# Side-chain replacements in a nanobody against ribosomal protein uS15

The target was small ribosomal subunit protein uS15 from Chlorobaculum tepidum.

Target sequence: MGLTKEHKTEIITKFGDSATDTGKAEVQVALFTRRITDLTGHLQQHPKDKHSRRGLLMLVGKRKRVLNYLKKVDIERYRKVLADLDLRK

Starting nanobody, numbered sequentially along the chain: QVQLVESGGGLVQSGDSLRLSCTASGRISNIVLMGWYRQAPGKRRELVADILGKGIIHYADSVKGRFTISRDNTKDTVYLQMNSLKPEDTAVYYCNAYIDSSARKYWGKGTQVTVSS

Backbone model:
Amino acid sequence: MGLTKEHKTEIITKFGDSATDTGKAEVQVALFTRRITDLTGHLQQHPKDKHSRRGLLMLVGKRKRVLNYLKKVDIERYRKVLADLDLRK
Amino acid sequence: QVQLVESGGGLVQSGDSLRLSCTASGRISNIVLMGWYRQAPGKRRELVADILGKGIIHYADSVKGRFTISRDNTKDTVYLQMNSLKPEDTAVYYCNAYIDSSARKYWGKGTQVTVSS
């Protein structure tokens, strides 16, 4: 189950510098987080779907890498995005 | 163990309003997402509205302008204000929450909303 166009736009508008800004680290973290929540729910209903489980693990890894990058380059932006999404550090 | 408890459902007439609430309890840390789904008889469960983080809100097209979702983080509670209700809104309404520390979505048992013409 993929992220809808409307979900992407809502996230980009909230965190981006414009409605089309998909490159900003905070936007990427929010998009990954939305996809993680959706795929987690899917896997609770379809626990034997190994393809989706691999996809979930890849999304978690991608979000971690973007968060680690942000932590290195701007600790205050890192802290803020964790707070805004209610994520653990 | 996390439990979600819905309340506020009932039988109303077309054009009426209802306010649903859902409170999370148990071993709770950070609730990344809270929201509402609904399921009418013979239909699949569908998203109504949810809130990601501190205010990234999404509504299904069928409820935009009529329903308002809000969240009180101090009480771990999500609300759904449902205005201008229609018979098509008749369904069992389910609360959900995603908690990142447990990497799990949780669901309530549901509350019935019935809208008569």

Everything said here about binding rests on computed structures, with nothing measured experimentally.

## 1. S101Y

S101Y was predicted to destabilize the complex relative to the starting design, the initial reference. The CDR3 serine had only grazed target R88. Tyrosine gave no reliable pose, perhaps because its ring was too bulky there.

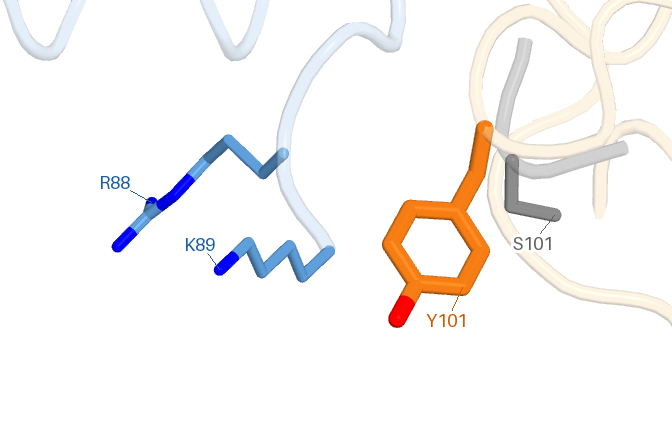
S101Y near target R88 and K89, with the old side chain gray, the new one orange and target residues blue. The close-ups each come from a single predicted structure, whose polar contacts are dashed; the text follows the consensus of the predictions, so the two can differ.

## 2. G53H

G53H was predicted to be strongly deleterious. This CDR2 glycine lay lightly against target D84, L85 and D86, and the histidine variant could not be placed with confidence. A side chain may have crowded that stretch or strained the binder's loop.

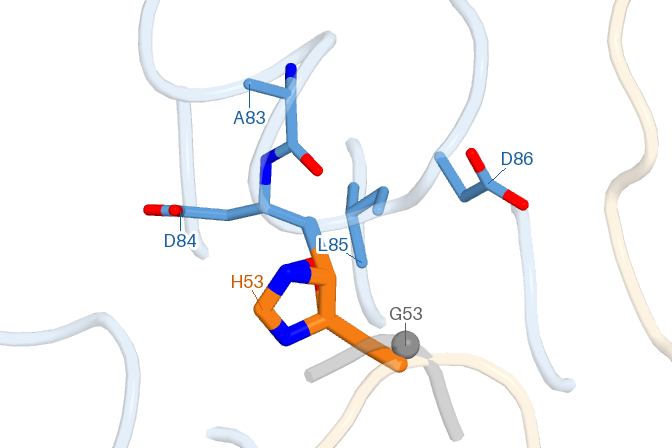
G53H beside target A83, D84, L85 and D86.

## 3. I31H+I57Y+H58N

I31H+I57Y+H58N was expected to hurt badly. Both isoleucines had been marginal contacts, whereas CDR2 H58 rested against target E6, H7 and E10, hydrogen-bonding to the last two. Losing it plausibly explained the uncertain pose, although no replacement was isolated.

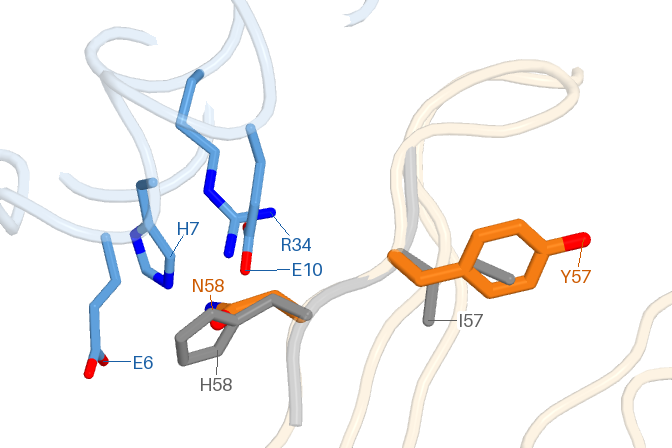
H58N and I57Y laid onto the earlier pose, near target E6, H7, E10 and R34.

## 4. D50Q

D50Q was predicted to diminish binding sharply. The CDR2 aspartate had formed a salt bridge with target R34. Glutamine is polar but uncharged, and the lack of a dependable pose suggested that the charge pair anchored the binder.

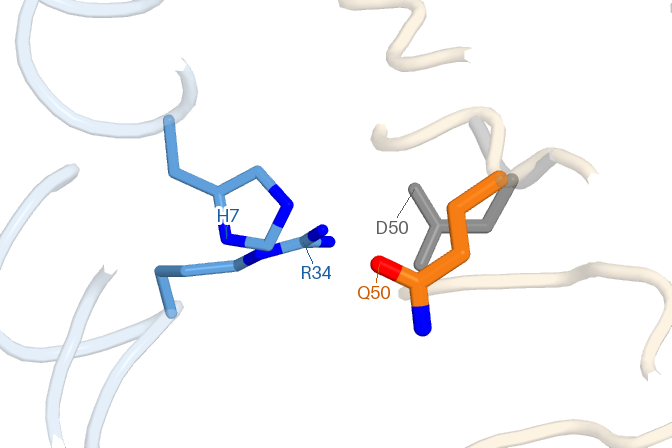
D50Q laid onto the earlier pose, with target H7 and R34.

## 5. I28T+G55N+K105R

With I28T+G55N+K105R, the modelled interface improved, and this variant became the reference. CDR3 K105 had lain against target T37 and G41, with a backbone hydrogen bond to Q44. Arginine, whose guanidinium offers several hydrogen-bond donors, kept all this and added a salt bridge to D38 and hydrogen bonds to T37.

Binder position 28 still had no lasting contact, N55 brushed target K14, and binder V32 now met target L87. Arginine looked the likeliest contributor, though three residues had changed.

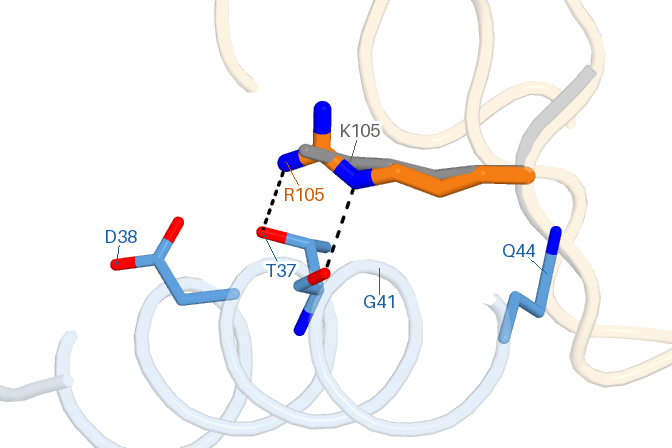
K105R with target T37, D38, G41 and Q44.

## 6. G53S+R104F+R105L

G53S+R104F+R105L was predicted to destabilize the complex severely. Binder G53 and R104 had made only glancing contacts, but leucine could not reproduce R105's polar links to target T37 and D38. No trustworthy pose emerged, and the blame could not be apportioned.

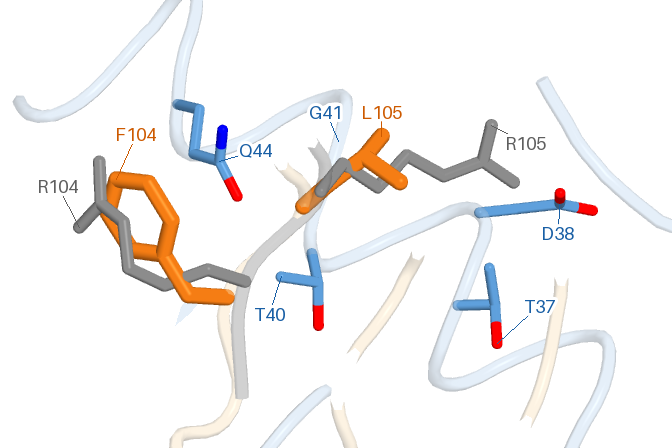
R105L and R104F near target T37, D38, T40, G41 and Q44.

## 7. R105K

The reversion R105K was predicted to be deleterious. Lysine kept the contacts with target T37, G41 and Q44 but lost the D38 salt bridge and the hydrogen bonds to T37. Positive charge alone was apparently insufficient, which supported arginine's role in variant 5.

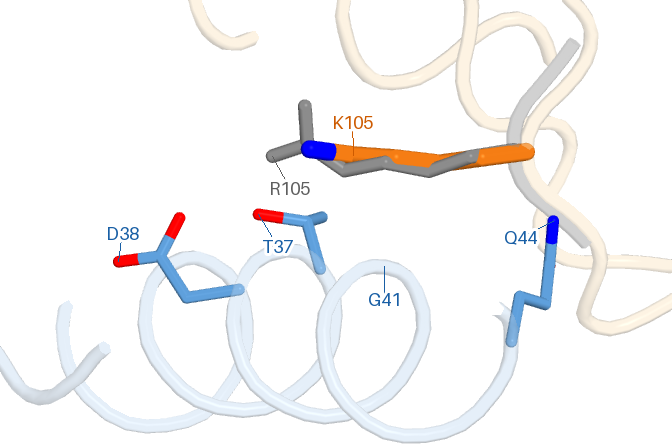
R105K beside target T37, D38, G41 and Q44.

## 8. N55Y+I57Q+D100N

N55Y+I57Q+D100N was predicted to be neutral, so the reference stayed. In CDR2, Y55 settled against target K14 and hydrogen-bonded to D84, while Q57 remained peripheral. In CDR3, N100 gave up aspartate's salt bridge to target R63, and binder N30 and V32 lost contacts with D86 and L87, respectively. Gains and losses may have cancelled.

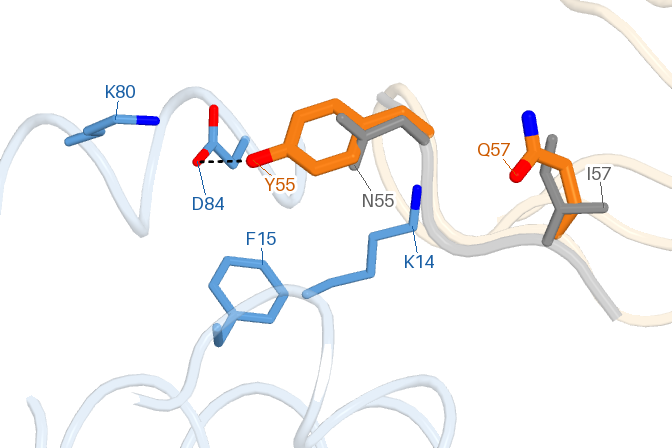
N55Y and I57Q near target K14, F15, K80 and D84.

## 9. D50Y+N55T+I56K

The modelled interface deteriorated with D50Y+N55T+I56K, and the binder adopted a different pose. Y50 met target Q44 and Q45 instead of pairing with R34, while T55 and K56 found no lasting partner. Binder I56 had nestled among target E10, I11, K14 and F15, a partly hydrophobic patch that probably suited lysine poorly.

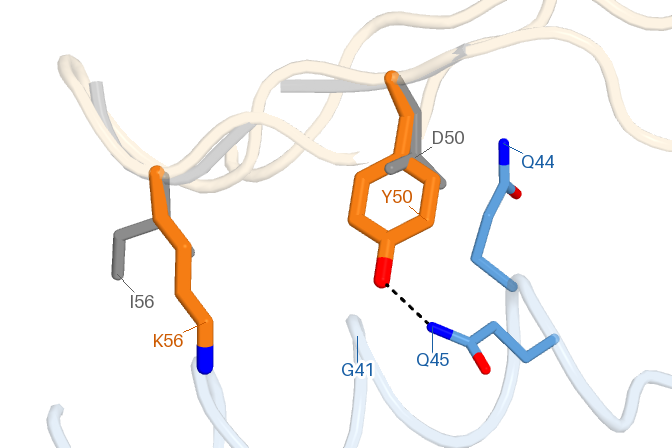
I56K and D50Y, with the old binder laid onto the new pose, near target G41, Q44 and Q45.

## 10. G53Y+H58R+R105L

G53Y+H58R+R105L was expected to hurt greatly. The pose shifted, with Y53 against target D84 and L85 and binder K54's backbone bond to D84 gone. R58 traded histidine's hydrogen bonds for a salt bridge to target D38, but approached the like-charged R34. L105 held on only to target Q44. New contacts between binder N30 and target D86 evidently did not compensate.

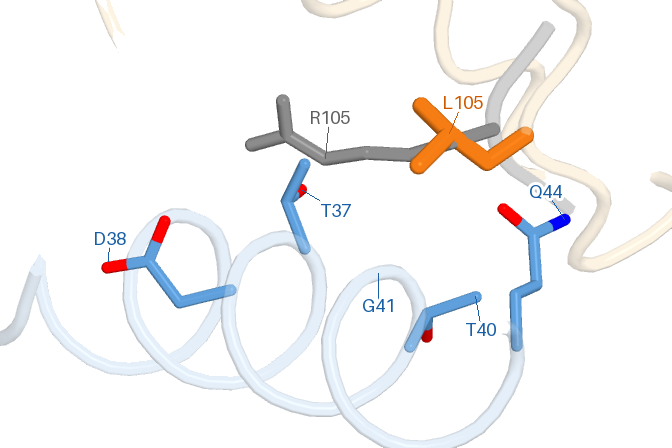
R105L with target T37, D38, T40, G41 and Q44.

## 11. N30A+V32Y+I57L

N30A+V32Y+I57L was predicted to diminish binding markedly. In CDR1, N30 had hydrogen-bonded to the backbone of target D86 and R88, and V32 had leaned on L87; I57 hardly reached the target. Alanine's lack of a polar group or tyrosine's bulk could explain why no convincing pose remained.

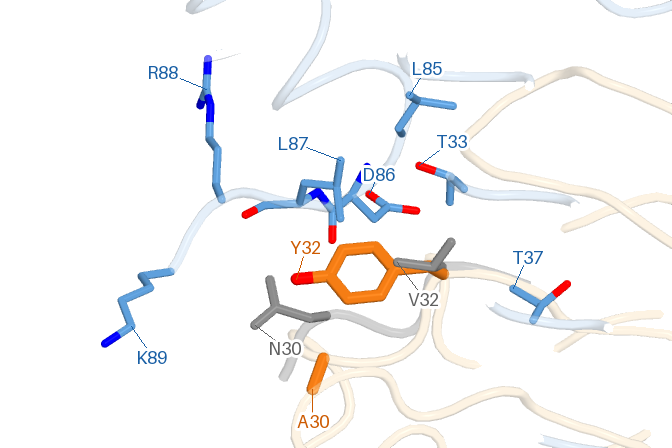
V32Y and N30A laid onto the earlier pose, near target T33, T37 and L85 through K89.

## 12. L52S

L52S was predicted to be neutral and was not retained. The CDR2 leucine had rested on target L85, whereas serine merely skimmed R34. Binder K54 exchanged its backbone bond to target D84 for hydrogen bonds to K14, perhaps offsetting this and other losses at binder V32 and H58.

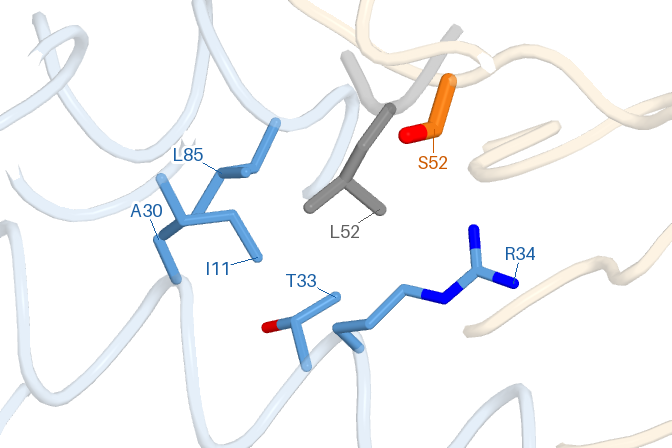
L52S among target I11, A30, T33, R34 and L85.

## 13. N30G+V32Q+L33V

N30G+V32Q+L33V was predicted to be highly deleterious, leaving the pose unresolved. It removed N30's hydrogen-bonding amide, put a polar residue where V32 had met target L87, and shortened the leucine lying against target T37. Like variant 11, it suggested that this part of CDR1 mattered without singling out a position.

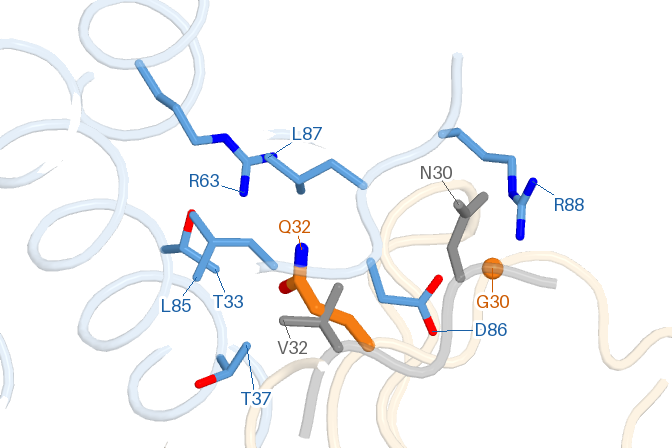
V32Q and N30G near target T33, T37, R63 and L85 through R88.

## 14. Y59H

Y59H left the modelled interface about as good as before and was set aside. Neither side chain at this CDR2 position consistently reached the target, and closer contact between binder N55 and target K14 brought no clear benefit.

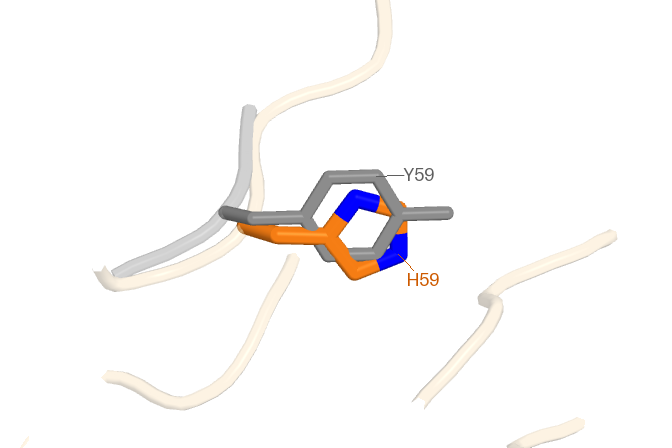
Y59H, with no target residue close enough to be drawn.

## 15. Y98L

Y98L was predicted to destabilize the complex substantially. The CDR3 tyrosine had lain against target T37 and T40, and leucine yielded no credible pose. The helix surface may have needed tyrosine's broad ring, its hydroxyl, or both.

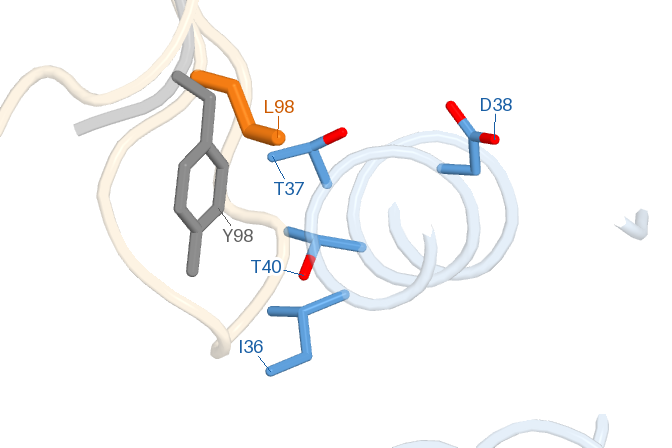
Y98L laid onto the earlier pose, with target I36, T37, D38 and T40.

## 16. I31L

I31L was predicted to boost binding and became the reference. Isoleucine had only brushed target D86, whereas leucine hydrogen-bonded to it through its own backbone. Moving the side-chain branch away from the main chain may have let CDR1 settle more favorably.

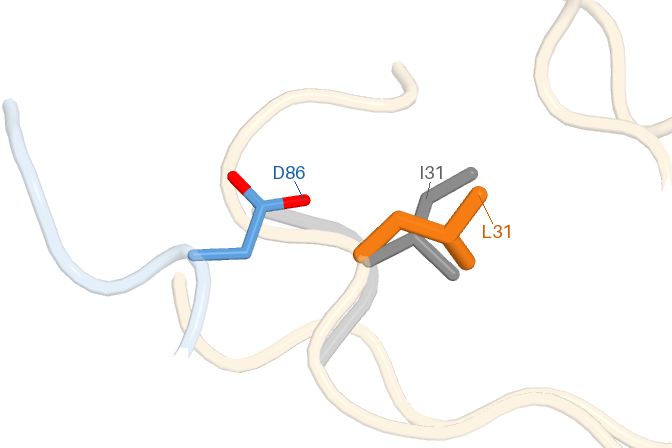
I31L beside target D86.

## 17. L33Y+K54Y+N55Q

L33Y+K54Y+N55Q was expected to hurt. Y33 still touched target T37, but binder R105 lost a hydrogen bond and its packing there, possibly through crowding. Y54 kept the backbone bond to target D84 and gained a hydrogen bond to D86, while forfeiting lysine's salt bridge to D84. Q55's new hydrogen bond to D84 and extra CDR1 contacts apparently fell short of compensating.

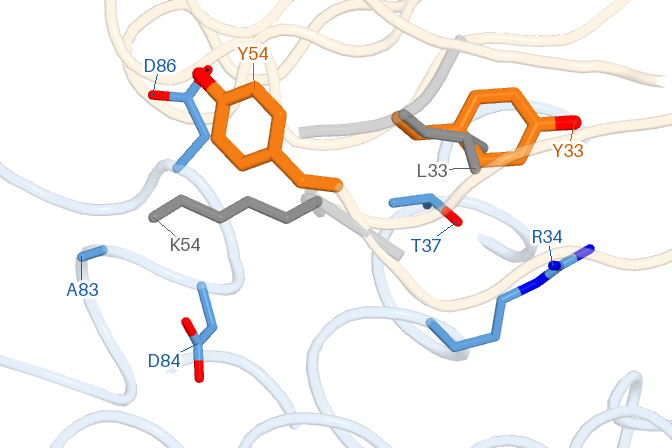
K54Y and L33Y near target R34, T37, A83, D84 and D86.

## 18. Y98F

Y98F was predicted to diminish binding. Phenylalanine kept the contacts with target T37 and T40 and even added I36, so the contacts did not explain the decline. Its milder effect compared with leucine suggested that both ring and hydroxyl contributed.

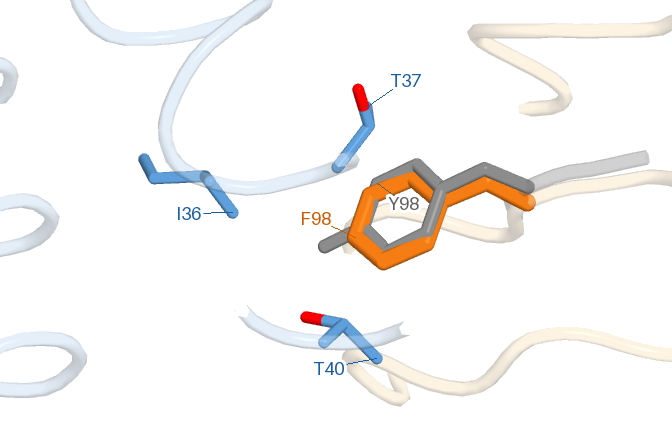
Y98F against target I36, T37 and T40.

## What the predictions favored

The best design was variant 16, carrying I28T+I31L+G55N+K105R. It was predicted to bind far better than the start, with moderate confidence in the modelled interface.

Final sequence: QVQLVESGGGLVQSGDSLRLSCTASGRTSNLVLMGWYRQAPGKRRELVADILGKNIIHYADSVKGRFTISRDNTKDTVYLQMNSLKPEDTAVYYCNAYIDSSARRYWGKGTQVTVSS

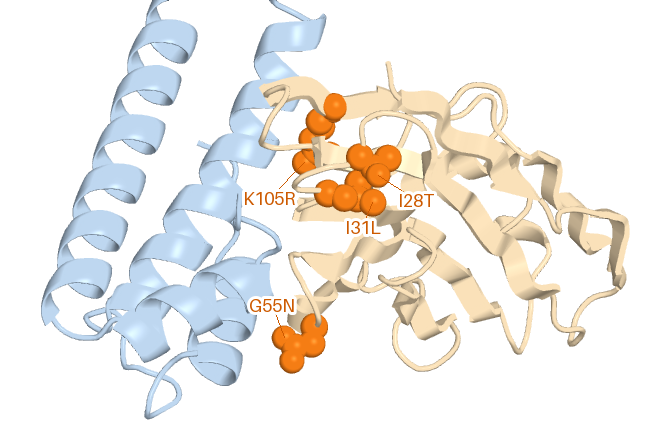
The final complex, with the target pale blue, the binder pale orange and side chains differing from the start as orange spheres.

Along the target's R34 to Q44 helix, the predictions favored binder aspartate 50 opposite R34, tyrosine 98 against T37 and T40, and arginine 105 reaching T37 and D38. Near target D84 to R88, they favored glycine 53 and leucine 31, both supported by single replacements.

Evidence from combined replacements also favored keeping binder N30 for hydrogen bonds to the target backbone, aliphatic V32 and L33 against L87 and T37, K54 opposite D84, hydrophobic I56 by I11 and F15, and H58 bonded to H7 and E10. Binder positions 52 and 59 appeared more tolerant.

The changes to avoid were removing the charge at binder position 50, adding bulk at 53 or 101, and substituting 98 or 105, where even phenylalanine and lysine, respectively, were predicted to weaken binding.